Q: The target is a winged helix-turn-helix domain-containing protein from Pseudomonadota: MNTRLHLARARRAWPILVRAAARRSPLTYGELTAKMGLHWRAAGWFLGVIQRHCAASGEPRLQAFAVNKQTRRPGKGYAGKRGARAHEKELDRVRAHRWSKKAPF

The starting nanobody, numbered sequentially along its chain, is: ELQLVESGGGLVQAGGSLTVSCAASGFTFSNYLMGWSRQAPGKERELVAGISFFGGAEYADTVKGRFTISRDNAKNTLYLQMNSLKPEDTAMYYCARIDIVSKTPSAVDYWGQGTQVTVSG

A model of the two together, with the target as the first chain:
Amino acid sequence: MNTRLHLARARRAWPILVRAAARRSPLTYGELTAKMGLHWRAAGWFLGVIQRHCAASGEPRLQAFAVNKQTRRPGKGYAGKRGARAHEKELDRVRAHRWSKKAPF
Amino acid sequence: ELQLVESGGGLVQAGGSLTVSCAASGFTFSNYLMGWSRQAPGKERELVAGISFFGGAEYADTVKGRFTISRDNAKNTLYLQMNSLKPEDTAMYYCARIDIVSKTPSAVDYWGQGTQVTVSG
């Protein structure tokens, strides 16, 4: 298990997702990982780090701005409610929150 | 009331197969990266398999190609399918909740009681 690598990748993904929220434009998993020079499979690990952090800190689910290309909603590892209405509400919470540009971990 | 309860361990011949399971409760299973650790007599615990939220897996080199980790979030259950078992796979196998940002050296913040796997021959 390469936990140091997954943590470093989560730190890189954080500002990308904060920017996506500011632009009101979710990224597909492919788009997010392409910006990082990674295969899409890496997203499950580093988004897991972000998801766990947001749950622990009581912050909105920043990872809600990473979505499946076909559905435009989060994939199976997303811990929030998965319906389109629930997802839009979470996107609103994420957009309204004041985010640090650097990962807080 | 956080619980990780392993089952399915036992005695198996070298070259054989075995599946161990872990029932999770007391926390939101889908929020967590999960894994399997093992501890052989006189050895330190080692994380041998981990599974991401999308079901992608990482393995220790010693088990790669022989072991398969999987999860079922609807059932709050983690699995480890072990094939081509060797005597050196003999160990107590622990379901592990992974927290990469914690200060723990192992990146594991909770283990179950374990299930014994013994490979003879």

A: All structures and binding outcomes here come from computation, not measurement.

Q: What happens with the nanobody mutations N31→D and L33→Y in CDR1, together with F54→N in CDR2?

A: This variant ranks far lower than the start. Originally, binder L33 rests against target W45, F54 meets target Y29, A43 and G44, and N31 only grazes the surface. The variant cannot be placed reliably on the target, so its contacts are unknown and no single mutation takes the blame.

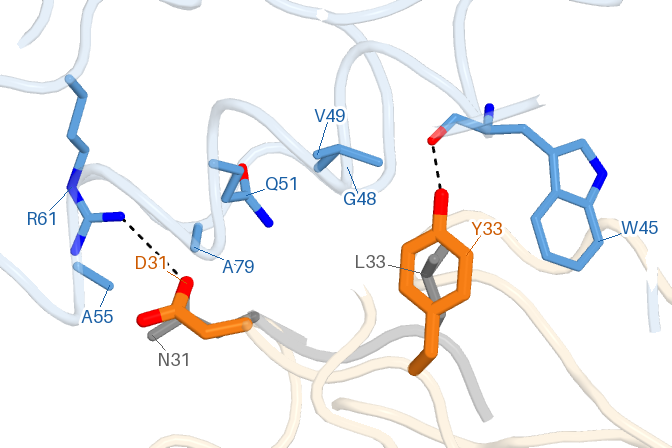
L33→Y and N31→D near target W45, Q51 and A55, with old side chains gray, new ones orange and target residues blue. The close-ups each come from a single predicted structure, whose polar contacts are dashed; the text counts only contacts that most of the models share.

Q: And N31→D alone?

A: It ranks about level, so the start remains the current lead. Either side chain only skims target Q51, R52, A55, R61 and A79. That suggests the previous loss involves the mutations at 33 or 54.

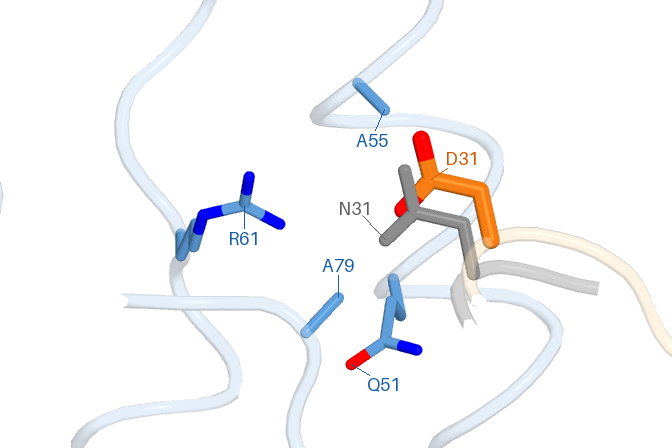
N31→D beside target Q51, A55, R61 and A79.

Q: What about E58→K in CDR2?

A: It is predicted to impair binding. Binder E58 lies against target M1, H6 and W45, hydrogen bonding to H6 and the backbone of N2. With lysine, no dependable binding geometry emerges. Lysine reverses the charge and cannot accept hydrogen bonds, which plausibly undoes this attachment.

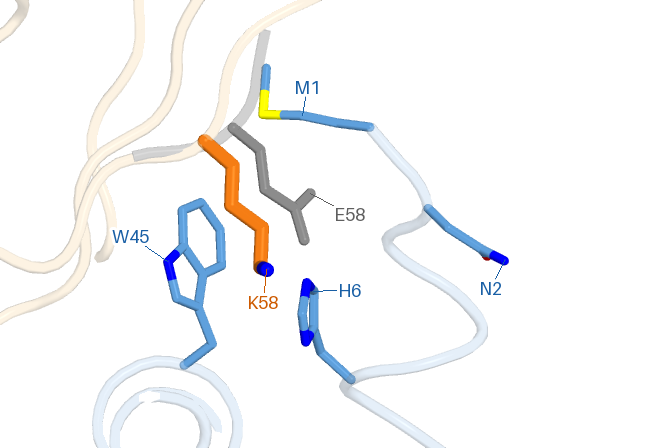
E58→K with target M1, N2, H6 and W45.

Q: How do F53→N and G56→S in CDR2 fare with V101→T in CDR3?

A: Together they outperform the start in silico and become the current lead. Binder F53 spans target L47, G48, Q51 and G77, whereas the smaller N53 keeps only G48. S56 settles against target W45, which glycine hardly reaches, and T101 retains valine's contact with target F105. Binder F54 also shifts from target Y29 and A43 toward L47, G77 and Y78. Shrinking residue 53 may make room for that ring, though this variant cannot separate the mutations.

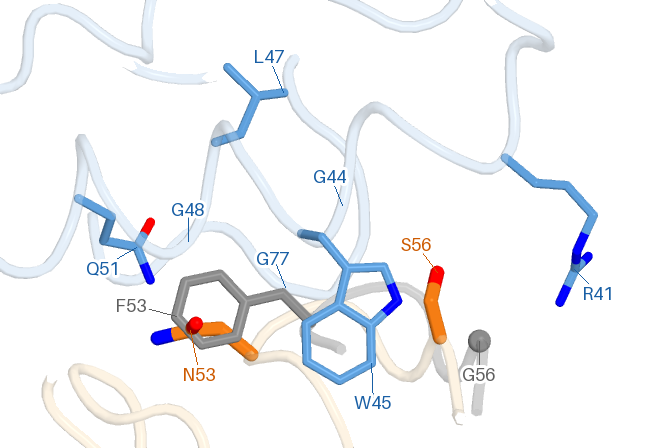
F53→N and G56→S among target W45, L47, G48, Q51 and G77.

Q: On that background, what does S52→D in CDR2 do?

A: It ranks lower. Aspartate keeps serine's contacts with target G44 and W45 and adds a hydrogen bond to the W45 backbone. However, its neighbours rearrange: despite some new contacts, binder F54 loses target L47 and Y78, and S56 trades its packing against W45 for a backbone hydrogen bond. The larger, charged group may cost more in packing than it returns.

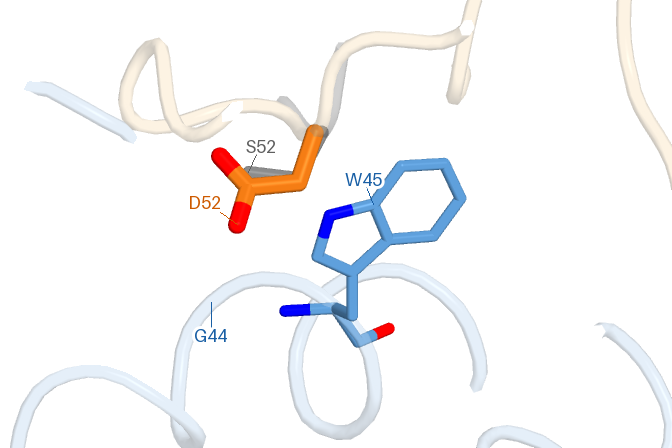
S52→D next to target G44 and W45.

Q: And D99→S in CDR3?

A: The variant underperforms in silico. Binder D99 forms a salt bridge with target R52, while the short, neutral serine scarcely reaches that arginine. Losing the charge pair is the likely cost.

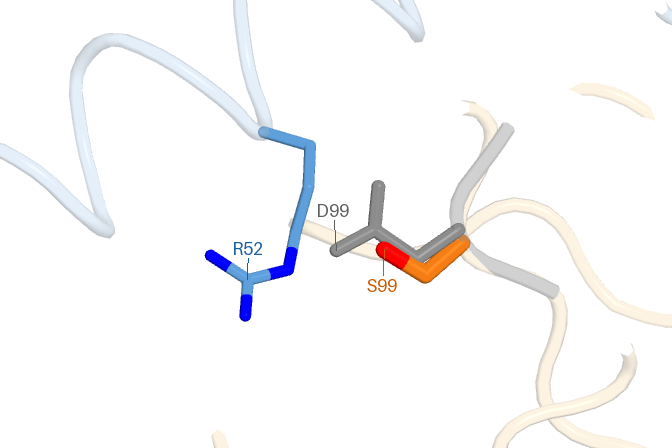
D99→S opposite target R52.

Q: What comes of Y32→A in CDR1?

A: It ranks far higher and becomes the current lead. Binder Y32 leans on target R52 and hydrogen bonds to it, while alanine has no lasting target contact. The backbone hydrogen bond from binder S30 to target Q51 goes too. In exchange, binder N31 reaches target A55, and L33 gains target G48 and R52. The bulky tyrosine may have been keeping its neighbours from settling against this helix.

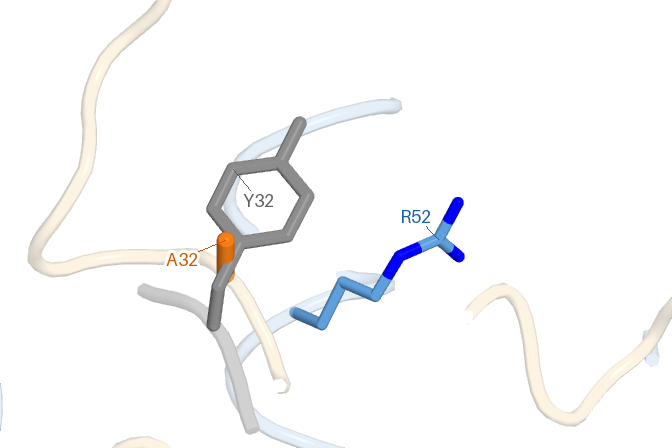
Y32→A beside target R52.

Q: How about S52→K, F54→V and Y59→W, all in CDR2?

A: The combination is predicted to impair binding severely. In the current lead, S52 hydrogen bonds to the backbone of target G44, F54 covers a patch including target L47, G48 and Y78, and Y59 just brushes target M1. The variant has no trustworthy placement. Crowding at 52 and loss of the ring at 54 are plausible causes, but neither is isolated.

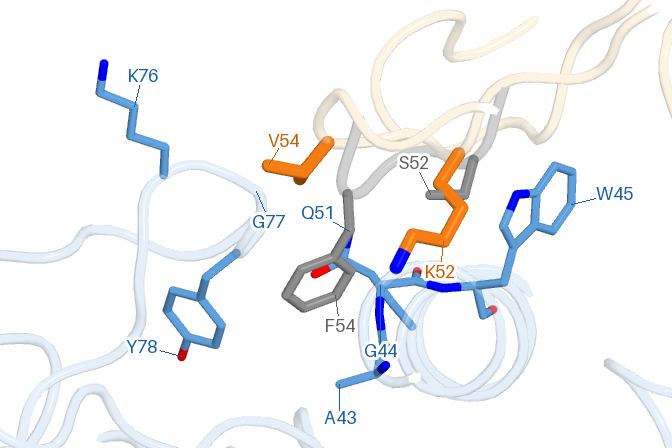
F54→V and S52→K, laid onto the earlier design's pose, near target G44, W45, G77 and Y78.

Q: What does F54→Y do?

A: It is predicted to improve binding and is carried forward. Tyrosine keeps the ring against target G44, L47, G48, Q51, G77 and Y78, although the Q63 contact disappears and binder L33 loses target R52. Its hydroxyl may suit a partly polar environment, but the contacts do not explain the gain.

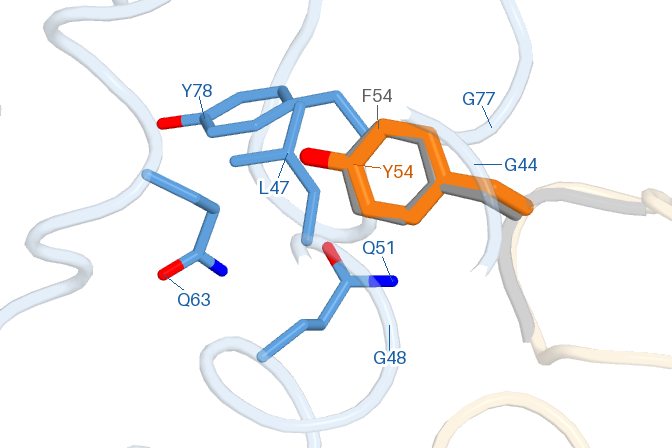
F54→Y amid target G44, L47, G48, Q51, Q63, G77 and Y78.

Q: And Y54→N at the same position?

A: This ranks far lower. Asparagine only grazes target G44, K76 and G77, giving up the tyrosine's broad packing. Binder S52 and N53 also lose their hydrogen bonds to the target backbone. Glycines leave backbone exposed for a flat ring to lie on, and that fit probably steadies the surrounding loop.

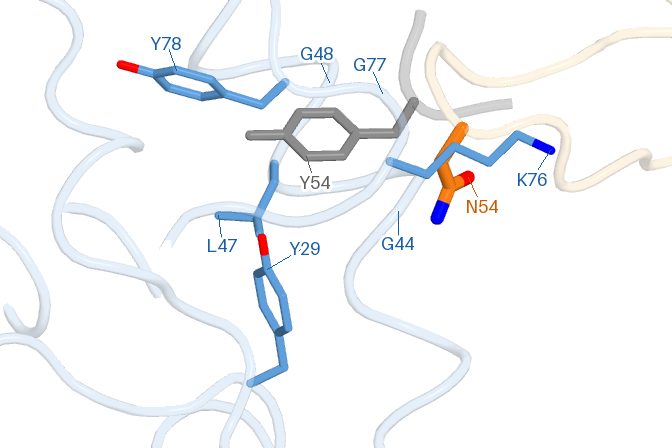
Y54→N with target G44, L47, G48, K76, G77 and Y78.

Q: What about I98→Q in CDR3?

A: It underperforms the current lead in silico. Both residues are marginal to the interface, isoleucine near target W45 and R52, glutamine near T3 and W45. Yet binder L33 loses target W45, and I100 loses target L7. Isoleucine may therefore act indirectly, supporting hydrophobic side chains that do make contact.

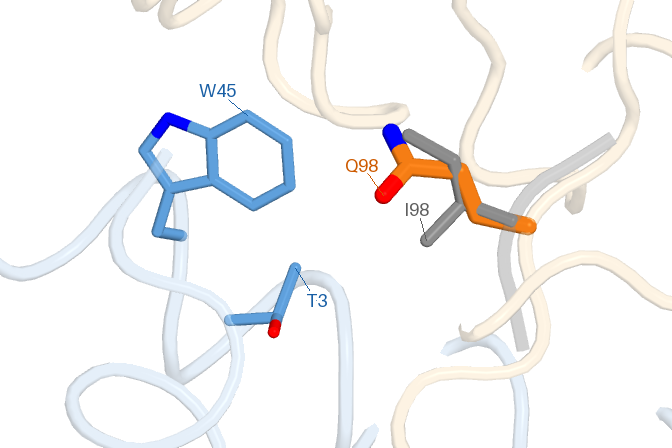
I98→Q near target T3 and W45.

Q: How does N53→H compare?

A: It falls far lower in the ranking. In the current lead, N53 hydrogen bonds to target Q51 and the backbone of G48. Histidine keeps the Q51 bond and reaches target G77, but the G48 bond is lost, as is the one from binder S52 to target G44. The ring seems too bulky to reproduce asparagine's close polar fit.

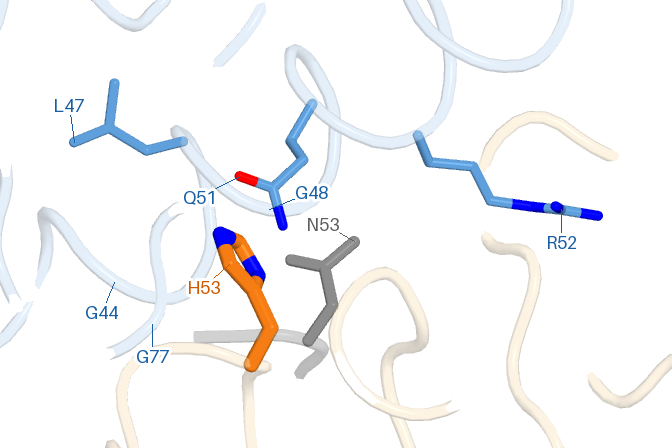
N53→H beside target G44, G48, Q51 and G77.

Q: What happens when L33→Y, Y54→L and D99→T come together?

A: The variant underperforms by a wide margin in silico. Binder L33 sits against target W45, G48 and V49, and tyrosine there adds hydrogen bonds to the W45 and V49 backbones. Meanwhile, leucine at 54 gives up target Q51 and Y78, and T99 loses the salt bridge to target R52. These losses may outweigh the new bonds, though each mutation's share is unknown.

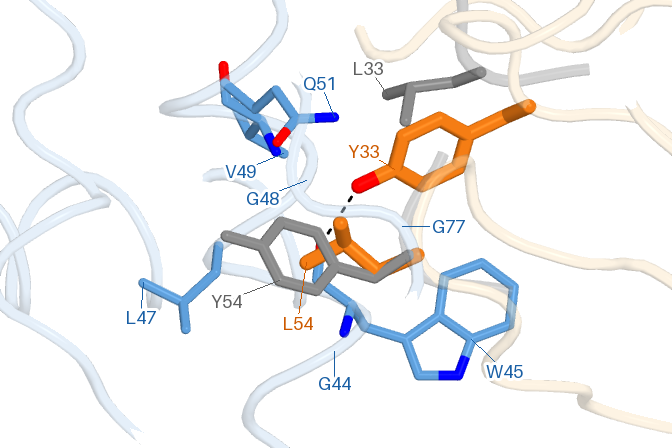
Y54→L and L33→Y along target W45, L47, G48, V49 and Q51.

Q: And G50→D in CDR2?

A: It is predicted to impair binding greatly. Glycine makes only faint contact with target M1 and W45. Aspartate presses against both, while binder L33 loses target W45 and V49, and N31 loses target A55. A charged side chain in this tight space probably displaces CDR1 and is costly to strip of water.

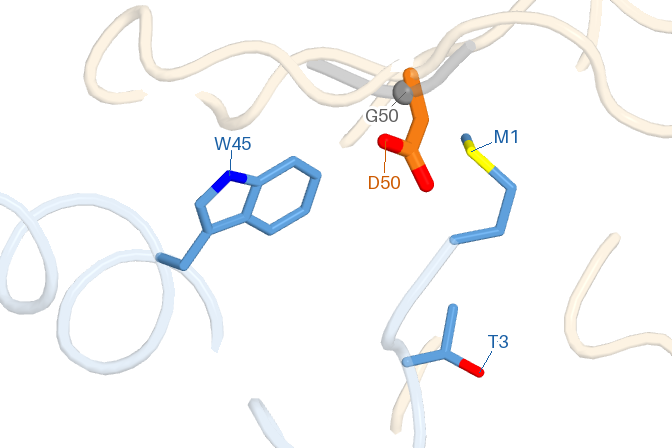
G50→D with target M1, T3 and W45.

Q: How do L33→M, Y54→M and E58→L fare?

A: They rank lower as a group. M33 preserves leucine's contacts, but M54 misses target Q51 and Y78. L58 still touches target M1, H6 and W45, yet cannot make glutamate's hydrogen bonds. Hydrophobic contact alone seems a poor substitute at 54 or 58, although the effects cannot be separated.

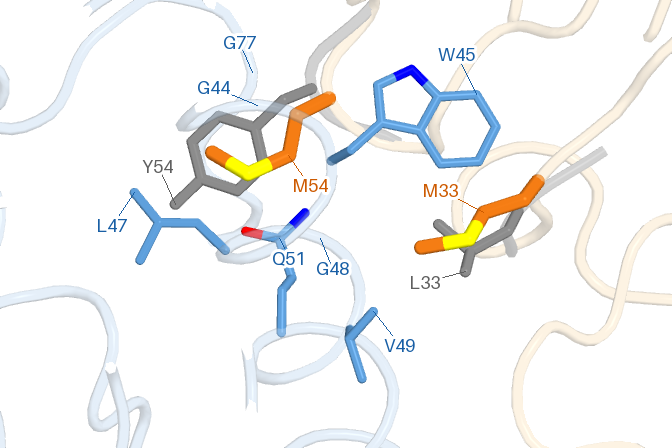
Y54→M and L33→M against target G44, W45, G48, V49 and G77.

Q: What does S56→W in CDR2 do?

A: The ranking is essentially unchanged, and serine stays. Tryptophan retains the target G44 contact and the backbone hydrogen bond to W45, while exchanging packing against W45 for W40 and R41. There appears to be room for bulk here, with no net benefit.

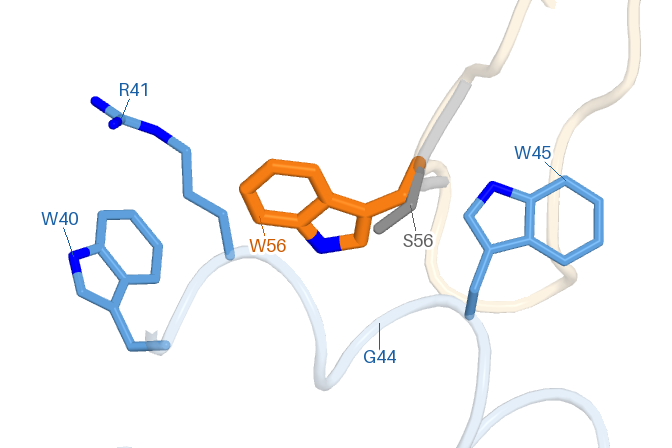
S56→W near target W40, R41, G44 and W45.

Q: What about N53→F, which restores the starting residue?

A: It ranks far lower. Phenylalanine contacts target L47, G48, Q51 and G77 but cannot supply asparagine's hydrogen bonds, and binder S52 again loses its bond to target G44. Alongside histidine, this suggests that a compact polar residue suits position 53, and that F53→N contributes to the earlier combined gain.

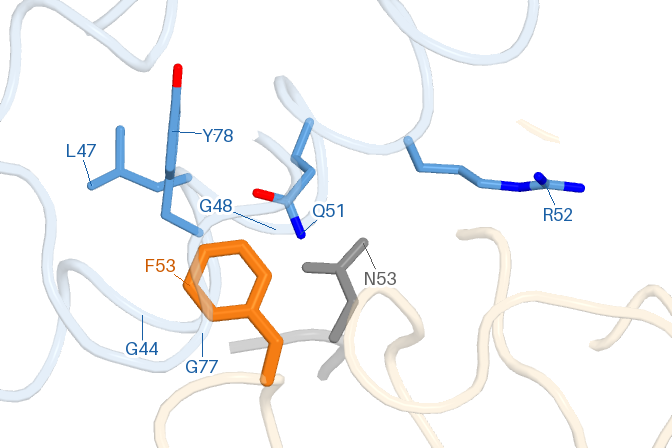
N53→F among target L47, G48, Q51 and G77.

Q: And Y54→I?

A: Isoleucine underperforms heavily in silico. It holds target L47, G48, Q51 and G77 but loses G44 and Y78, and binder N53 no longer hydrogen bonds to target Q51. A branched aliphatic side chain apparently cannot span this patch as an aromatic ring does.

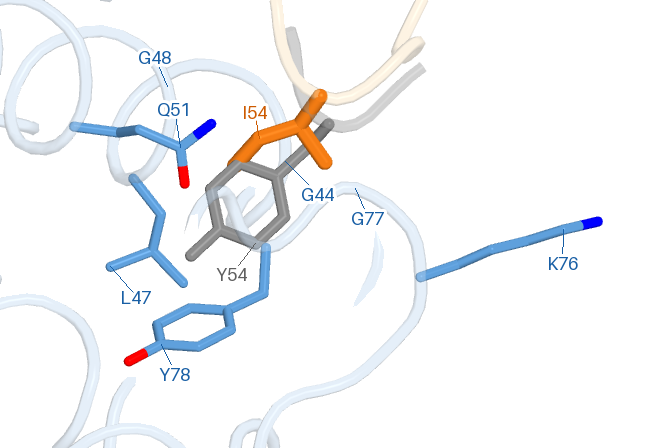
Y54→I with target G44, L47, G48, Q51, G77 and Y78.

Q: Which design ranks highest overall?

A: The one carrying Y32→A, F53→N, F54→Y, G56→S and V101→T. It ranks far higher than the start, and its interface is predicted with confidence. Its sequence is: ELQLVESGGGLVQAGGSLTVSCAASGFTFSNALMGWSRQAPGKERELVAGISNYGSAEYADTVKGRFTISRDNAKNTLYLQMNSLKPEDTAMYYCARIDITSKTPSAVDYWGQGTQVTVSG

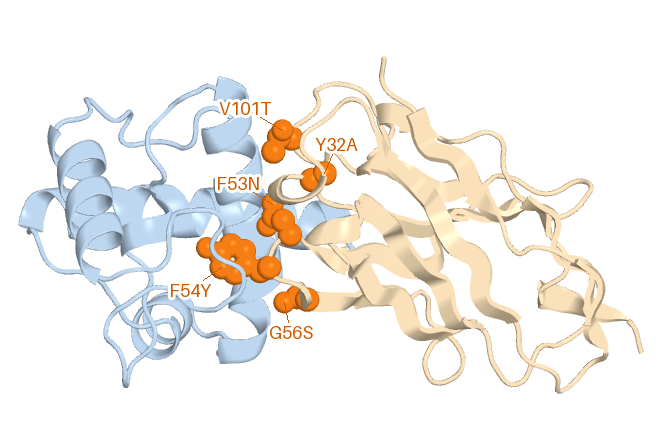
The whole final complex, with the target pale blue, the binder pale orange and side chains that differ from the start as orange spheres.

Q: What does this target want from a binder?

A: The predictions favor a CDR2 fitted closely to the target helix around G44 to Q51. That means an aromatic ring at binder position 54, preferably tyrosine, with compact hydrogen-bonding residues beside it, serine at 52 and asparagine at 53. They also favor acidic side chains at 58, facing target N2 and H6, and at 99, pairing with target R52. Binder L33 and I100 supply hydrophobic contact around target V49, apparently supported by I98. Alanine is preferred to tyrosine at 32, while 31 and 56 each tolerate a substitution.

The changes to avoid are aspartate at 50 or 52, rings at 53, non-aromatic residues at 54, lysine at 58, glutamine at 98 and loss of the charge at 99. In these models, an added contact tends not to pay when it pulls neighbouring residues away from the target.